Target, bacterial 2,3,4,5-tetrahydropyridine-2,6-dicarboxylate N-acetyltransferase: MAHIIPLDNGVPKADDAAFLAPTATLSGDVIMAEDSSAFYGVSVRGDTATISVGERTNLQDNVVLHADEDYPCTVGNDVTVGHSAVVHGCTIGDRTLIGMSATIMNGAEIGKDCLVAAGALVLEGTKVPDGSLIAGAPAKVRRELTQEELDFLPQSAAHYVQTARRHAKAID

Starting binder, a 116-residue nanobody: QLQLVESGGGLVQAGGSLRLSCTASGSIFRMGWFRQGPGKEREFVAYIFFDIGIPYYADSVKGRFTISRDNAKNTLYLQMNSLKSEDTAVYYCAAFSEDNLDERVWGKGTRVTVSS

Modelled complex:
């Protein structure tokens, strides 16, 4: 069973998640919506502000979600957050894919249907238009996504809902 | 500079199989297959999304085509089974390089003809 830790500011609400790994930790004011998932080693620490994770969104191994006062962390629906990414006090639009080991800092606003390349460093307050590829450290918008990139994003989320169900069954 | 070389095209009867290959001469961010049928626009067929390693297929080929990669040979494969006359096209390999995420590079294409 995942570690669910109530704090004085809230109790994690994740009953509708498809899978929470035994090594995942959720603490404080956290919402994990229907068919969302947190894989192995994930930490979602909602001790300073609300952290919300949308429907069918997957948090891959060792992802860290945190927030600061006045910087809630809001992750939309159908988002893929790659292994070891850090998503901190920011807003992530629906169907966006966050590449492995990317870092998204306070006040960043990543639009819908974006691709954040692996290892990108998205600085505080960065605003990324819908449908963008953003890459580098510091990250810069490089181009609009191609049509096949756009079509893939919801398929990534759908794939990981099935993966999450497979892992949930394996530990049941 | 990234270069892509396709091979494996040919004439095949409906219901048959072919395997296409694409060899890359450089660092790859993402690779896939496209095709252009007679009098049609170029359309997406399949690709492997590099960061996740999950294949993605156009609906028209799902269940019949399989994309795969041999990293040691820097080669992308497209296994095409249960071929239909509608699959007749020039098949193109396409990729984004690790060095230039902004521009897609195309191969010269390999022709596949499916006879009934």
């Amino acid at each position: 069973m995942a570690h669910i830790i109530p704090l004085d500011n809230g109790v994690p609400k994740a009953d509708d998640a498809a899978f929470l790994a035994p090594t995942a930790t959720l603490s404080g004011d956290v919402i994990m919506a229907e068919d969302s998932s947190a894989f192995y080693g994930v930490s979602v620490r909602g001790d300073t502000a609300t952290i919300s994770v949308g429907e069918r969104t997957n948090l891959q191994d060792n992802v860290v979600l945190h927030a600061d006062e006045d910087y809630p962390c809001t992750v939309g629906n159908d988002v893929t957050v790659g292994h070891s990414a850090v998503v901190h006090g920011c807003t992530i639009g629906d169907r966006t894919l966050i590449g492995m080991s990317a870092t998204i800092m306070n006040g960043a606003e990543i639009g819908k249907d974006c691709l954040v390349a692996a290892g990108a460093l998205v600085l505080e307050g960065t605003k990324v238009p819908d449908g963008s590829l953003i890459a580098g450290a510091p990250a810069k918008v490089r181009r609009e996504l191609t049509q096949e990139e756009l079509d893939f994003l919801p398929q990534s989320a759908a794939h990981y809902v099935q993966t999450a169900r497979r892992h949930a069954k394996a530990i049941d | 500079q990234l270069q892509l070389v396709e091979s494996g095209g040919g004439l095949v009867q409906a219901g048959g199989s072919l395997r296409l290959s694409c060899t890359a001469s450089g660092s790859i961010f993402r690779m896939g297959w496209f095709r252009q049928g007679p009098g049609k626009e170029r359309e997406f067929v399949a690709y492997i999304f590099f960061d996740i390693g999950i294949p993605y297929y156009a609906d028209s080929v799902k269940g019949r085509f399989t994309i795969s990669r041999d990293n040691a040979k820097n080669t992308l494969y497209l296994q095409m089974n249960s071929l239909k006359s509608e699959d007749t096209a020039v098949y193109y390999c396409a990729a984004f390089s690790e060095d230039n995420l902004d521009e897609r590079v195309w191969g010269k294409g390999t022709r596949v003809t499916v006879s009934s």

The target site spans strand residues (Leu133, Ala135, Arg142, Arg143), helical residues (Glu148, Glu149, Asp151, Phe152, Gln155, His159, Tyr160) and loop residues (Leu97, Met100, Leu115, Ala118, Thr146). Numbering is sequential along each chain, not by antibody convention, and all edits are to the binder. Every structure and outcome is computed, and none is measured. The starting nanobody, the first working design, has no reliably modelled binding mode.

## Variant 1

The edits p.Leu101Ile and p.Asp102Glu alter CDR3, the third binding loop, where the old residues have no assignable contacts. The result is a predicted affinity gain, and both are carried forward. Ile101 lies against target Leu133 and Arg142 and makes a backbone hydrogen bond to target Arg143, while Glu102 forms a salt bridge with target Arg142. Glutamate's longer reach and isoleucine's preference for extended backbones may both contribute.

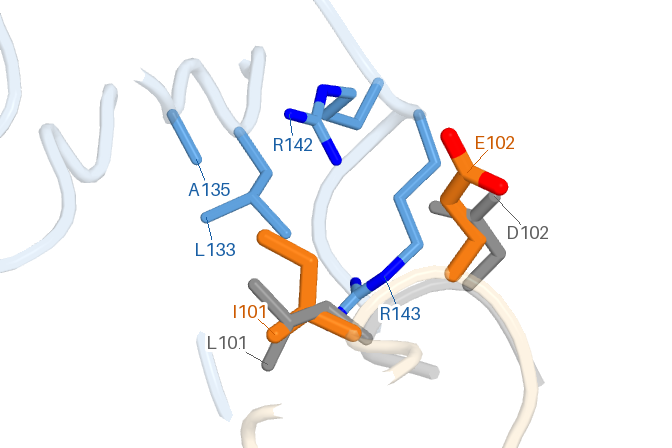
The p.Leu101Ile and p.Asp102Glu edits near target Leu133, Arg142 and Arg143, with old side chains gray, new ones orange and target residues blue. These views use one predicted model apiece and draw its polar contacts as dashes; the description keeps to bonds found in a majority of the models.

## Variant 2

Here p.Tyr47Arg and p.Tyr56Asn, at either end of CDR2, accompany p.Ile101Trp. Tyr47 touches target Glu148, Tyr56 meets target Asp151 and Gln155, and Ile101 contacts the target strands. The variant is predicted to associate far less readily than the working design and cannot be placed reliably. Lost tyrosine surfaces or an oversized tryptophan could be responsible.

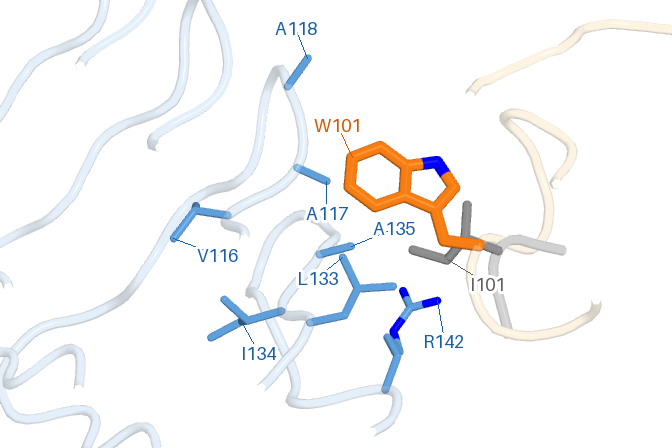
The p.Ile101Trp edit, overlaid on the earlier pose, near target Leu133, Ala135 and Arg142.

## Variant 3

Alone, p.Tyr47Phe removes the hydroxyl from the ring touching target Glu148. Relative to the working design, it greatly weakens the predicted association, leaving no dependable pose. The hydroxyl appears to matter in this background, although the contacts do not explain why.

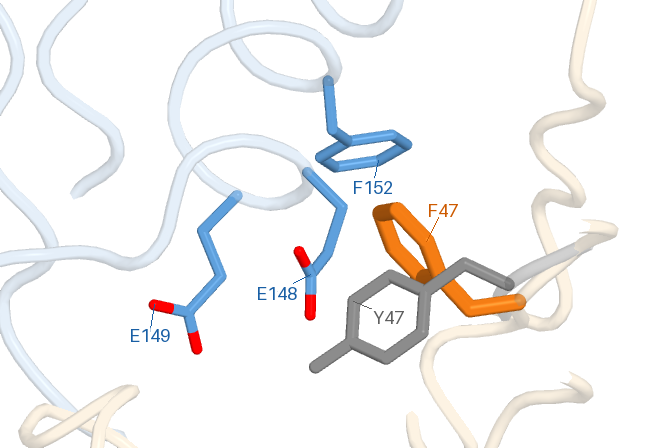
The p.Tyr47Phe edit, overlaid on the earlier pose, near target Glu148, Glu149 and Phe152.

## Variant 4

The edits p.Ile54Ala and p.Ile101Glu replace two isoleucines. Ile54, in CDR2, meets target Phe152, His159 and Tyr160, and Ile101 meets target Leu133 and Arg142. The prediction is a large setback, with no settled placement. Alanine probably covers the aromatic patch poorly, and glutamate may bury a charge beside leucine, but the effects cannot be separated.

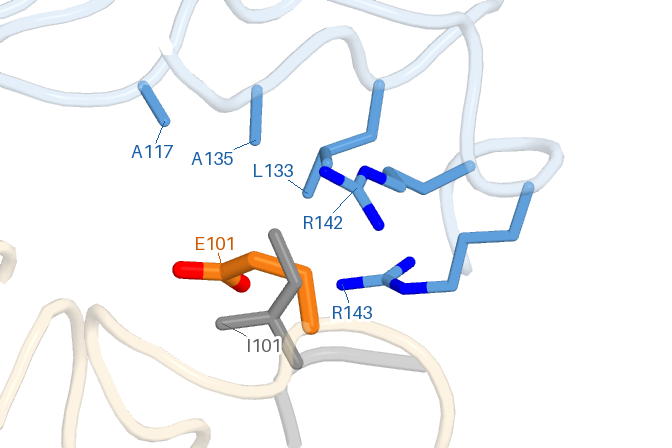
The p.Ile101Glu edit near target Leu133, Ala135 and Arg142.

## Variant 5

The edit p.Glu102Leu removes the carboxylate paired with target Arg142. It is predicted to be strongly affinity-lowering, and the binding mode becomes uncertain. Leucine has similar bulk but no charge, which suggests that the salt bridge matters.

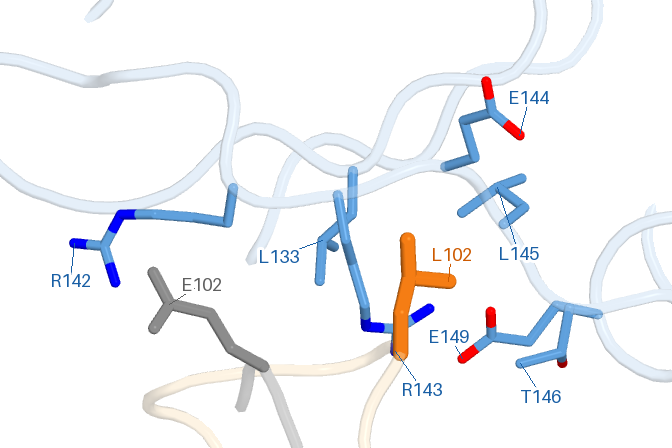
The p.Glu102Leu edit, overlaid on the earlier pose, near target Arg142, Arg143 and Glu144.

## Variant 6

In CDR3, p.Arg104Ser replaces the salt-bridge partner of target Glu148. The binder loses much of its predicted affinity and has no reliable placement. Short, neutral serine presumably cannot substitute for this charge pairing.

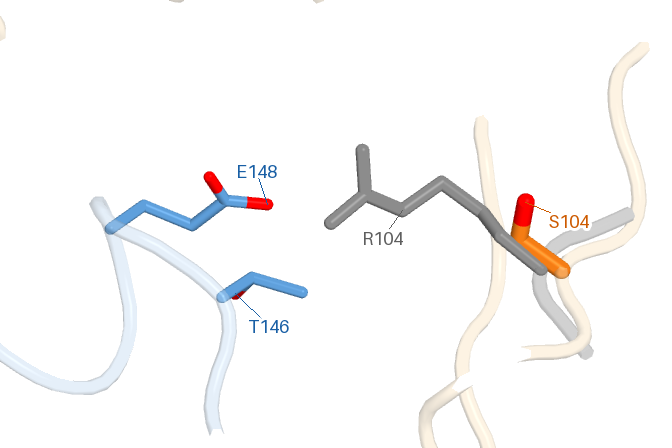
The p.Arg104Ser edit, overlaid on the earlier pose, near target Thr146 and Glu148.

## Variant 7

The edits p.Ile52Val and p.Phe96Ile shrink a CDR2 residue touching target Phe152 and a CDR3 residue touching target Arg143. A large predicted affinity loss follows, with no trustworthy pose. Either reduced hydrophobic reach or removal of the ring beside arginine could account for it.

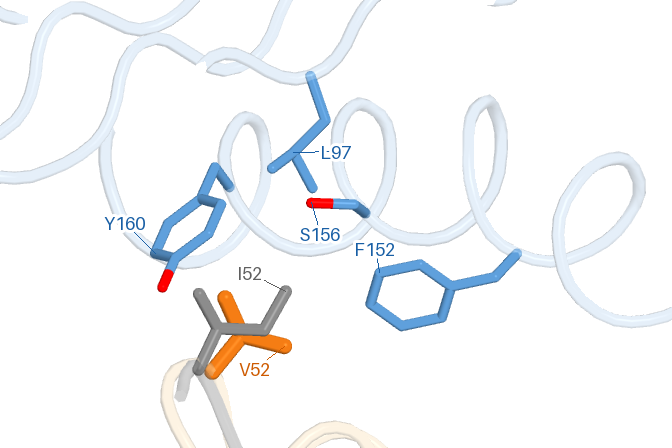
The p.Ile52Val edit near target Leu97, Phe152 and Tyr160.

## Variant 8

In CDR1, p.Arg30Gln neutralizes a residue that forms a salt bridge with target Glu149 but also lies near positively charged target Arg143. The variant is predicted to associate far more readily and becomes the working design. Gln30 still touches target Glu149, and binder Tyr56 gains contact with target Phe152. Relief of charge repulsion plausibly outweighs the lost salt bridge.

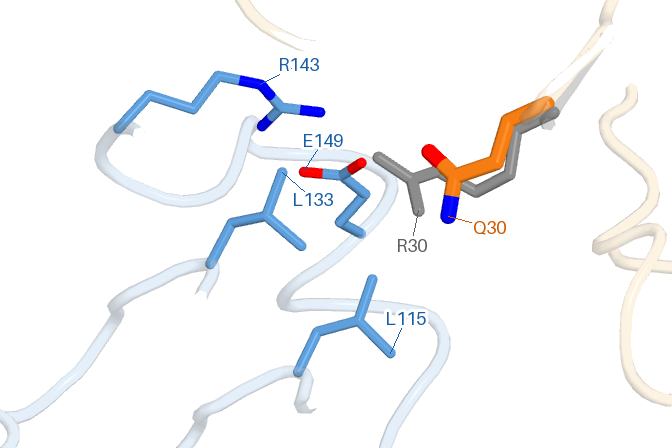
The p.Arg30Gln edit near target Arg143 and Glu149.

## Variant 9

Here p.Ile54Thr alters the contact with target Phe152, His159 and Tyr160, while p.Glu102Phe removes the acid facing target Arg142. Together they greatly weaken the predicted association, and no clear pose emerges. Added polarity at the aromatic patch and the missing salt bridge are both plausible causes.

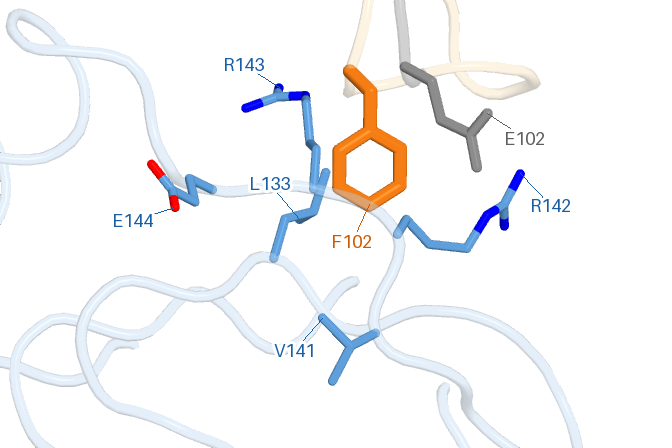
The p.Glu102Phe edit, overlaid on the earlier pose, near target Arg142 and Arg143.

## Variant 10

This variant combines p.Tyr47His, p.Ile52Pro and p.Phe96Ile. Tyr47 now only grazes target Glu148 and Glu149, Ile52 meets target Phe152, and Phe96 rests against target Arg143 and Thr146. The computed result is a large setback. His47 and Pro52 make no consistent contact, and Ile96 merely brushes target Arg143 and Glu149. Poorer packing is the likely cause, and proline may also distort CDR2.

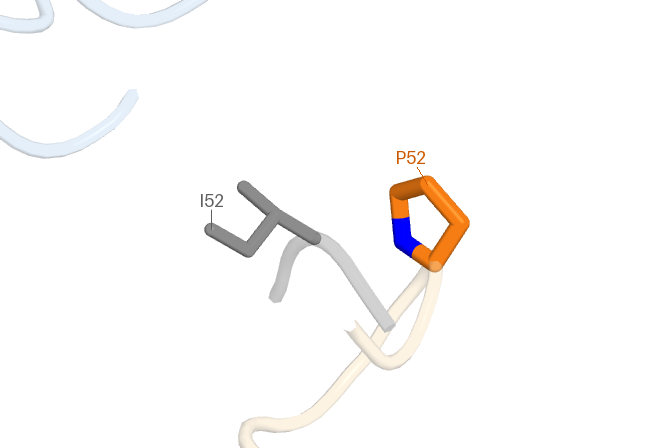
The p.Ile52Pro edit, with the old binder overlaid on the new pose and no target residue near enough to draw.

## Variant 11

The edit p.Tyr47Phe returns alongside p.Phe49Met in CDR2. Tyr47 lightly contacts target Glu148 and Glu149, and Phe49 meets target Glu149 and Phe152. The pair is predicted to be affinity-enhancing and is carried forward. Phe47 settles against target Glu148, Glu149 and Phe152, while Met49 reaches target Leu115 and Phe152. Given variant 3, the effect of Phe47 appears to depend on context: flexible Met49 or the earlier Gln30 may let the ring fit differently.

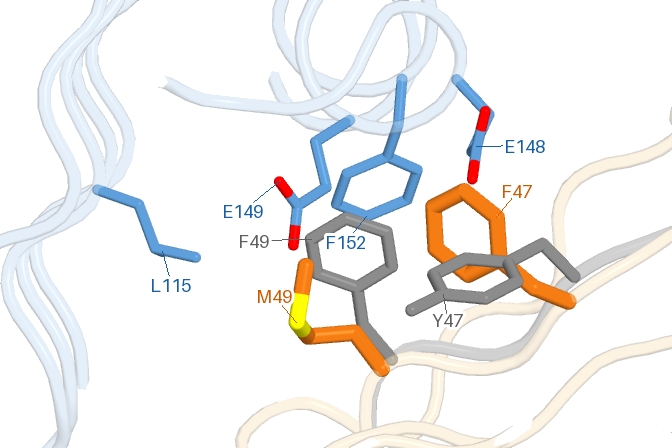
The p.Tyr47Phe and p.Phe49Met edits near target Leu115, Glu148, Glu149 and Phe152.

## Variant 12

The edit p.Phe96Tyr adds a hydroxyl to the ring touching target Arg143 and Thr146. The binder roughly keeps its predicted affinity, and the working design is unchanged. Tyr96 retains only the contact with target Arg143, suggesting that the ring matters more than the hydroxyl.

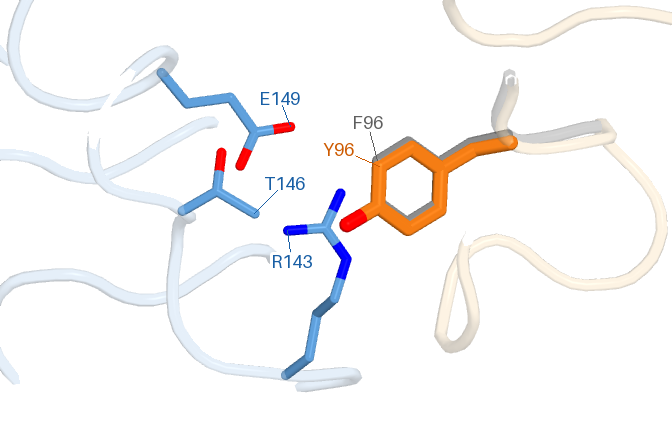
The p.Phe96Tyr edit near target Arg143, Thr146 and Glu149.

## Variant 13

Here p.Tyr56Glu replaces the ring against target Asp151, Phe152 and Gln155, and p.Arg104Gln removes the charge paired with target Glu148. The outcome is a large predicted affinity loss, without a dependable placement. Both edits make the binder more negative beside an acidic helix, which probably disfavors association.

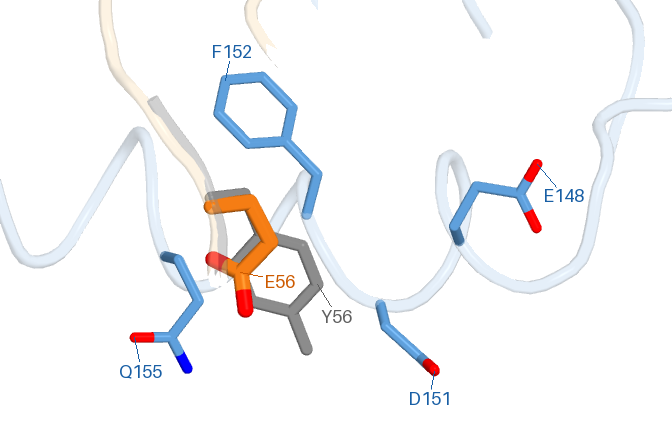
The p.Tyr56Glu edit, overlaid on the earlier pose, near target Asp151, Phe152 and Gln155.

## Variant 14

Now alone, p.Glu102Phe replaces the acid paired with target Arg142. The variant is predicted to associate far less readily than the working design, and its pose is unresolved. As with leucine, hydrophobic bulk apparently cannot replace the salt bridge.

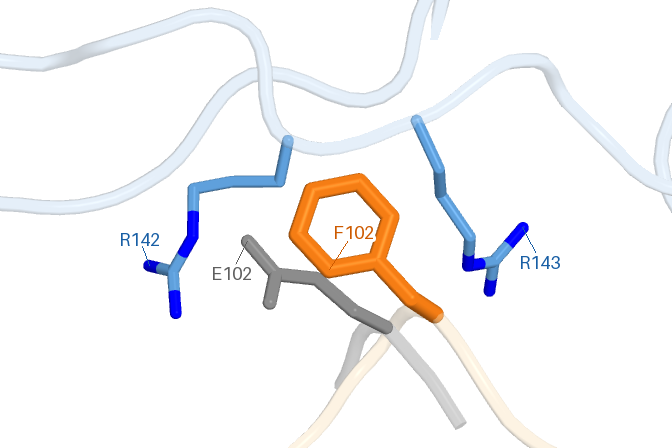
The p.Glu102Phe edit, overlaid on the earlier pose, beside target Arg142 and Arg143.

## Variant 15

The edits are p.Asp51Tyr and p.Tyr56Arg. Asp51, in CDR2, hydrogen-bonds to the backbone of target Met100, and Tyr56 touches target Asp151, Phe152 and Gln155. Relative to the working design, the pair greatly weakens the predicted association. Arg56 keeps those neighbors and adds a salt bridge to target Asp151, whereas Tyr51 only skims target Met100, Ala117 and Ala118. Losing the hydrogen bond or the ring at position 56 may cost more than the new bridge returns.

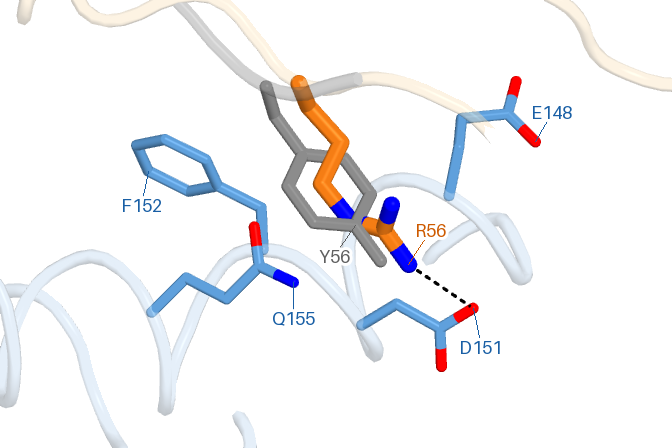
The p.Tyr56Arg edit near target Asp151, Phe152 and Gln155.

## Variant 16

This variant combines p.Gln30Ser, p.Phe96Tyr and p.Glu98Thr. Gln30 now hydrogen-bonds to target Glu149, Phe96 touches target Arg143 and Thr146, and Glu98 in CDR3 has no persistent contact. The prediction is an improvement, and all three edits are kept. Tyr96 preserves both ring contacts, while Ser30 and Thr98 do not consistently engage the target. The contacts do not explain the gain, and p.Phe96Tyr alone is neutral.

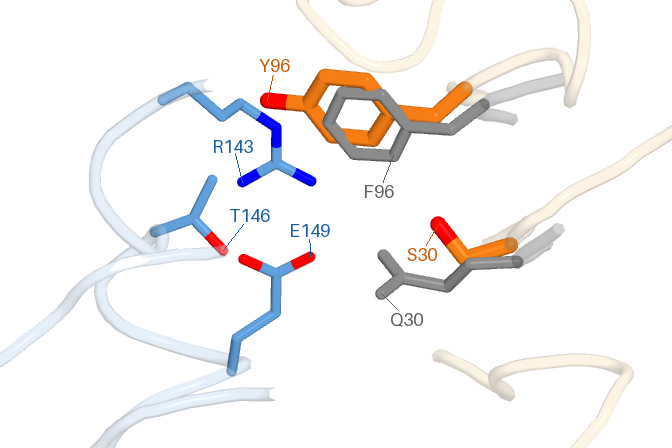
The p.Phe96Tyr and p.Gln30Ser edits near target Arg143, Thr146 and Glu149.

## Final design and target preferences

Variant 16 is the best design overall and is predicted to bind far better than the start. It carries p.Arg30Ser, p.Tyr47Phe, p.Phe49Met, p.Phe96Tyr, p.Glu98Thr, p.Leu101Ile and p.Asp102Glu.

Final sequence: QLQLVESGGGLVQAGGSLRLSCTASGSIFSMGWFRQGPGKEREFVAFIMFDIGIPYYADSVKGRFTISRDNAKNTLYLQMNSLKSEDTAVYYCAAYSTDNIEERVWGKGTRVTVSS

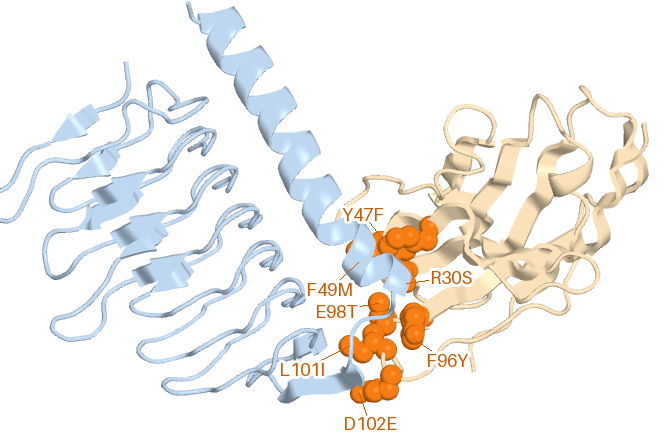
The whole final complex, with the target pale blue, the binder pale orange and side chains that differ from the start as orange spheres.

The predictions favor a hydrophobic cluster around target Phe152, supplied by binder Phe47, Met49, Ile52, Ile54 and Tyr56, with Phe47 favored only as tested alongside Met49. Binder Phe29 and Ile101 cover target Leu133, and binder Phe34 and Phe44 adjoin target Glu148. Either phenylalanine or tyrosine at binder position 96 suits target Arg143.

Single edits support two salt bridges, binder Glu102 with target Arg142 and binder Arg104 with target Glu148, and a neutral residue over arginine at binder position 30. The predictions disfavor breaking either bridge or placing positive charge near target Arg143. On the less direct evidence of combined edits, they also disfavor shrinking binder Ile52 or Ile54, replacing Asp51 or Tyr56, and putting a bulky or charged side chain at position 101.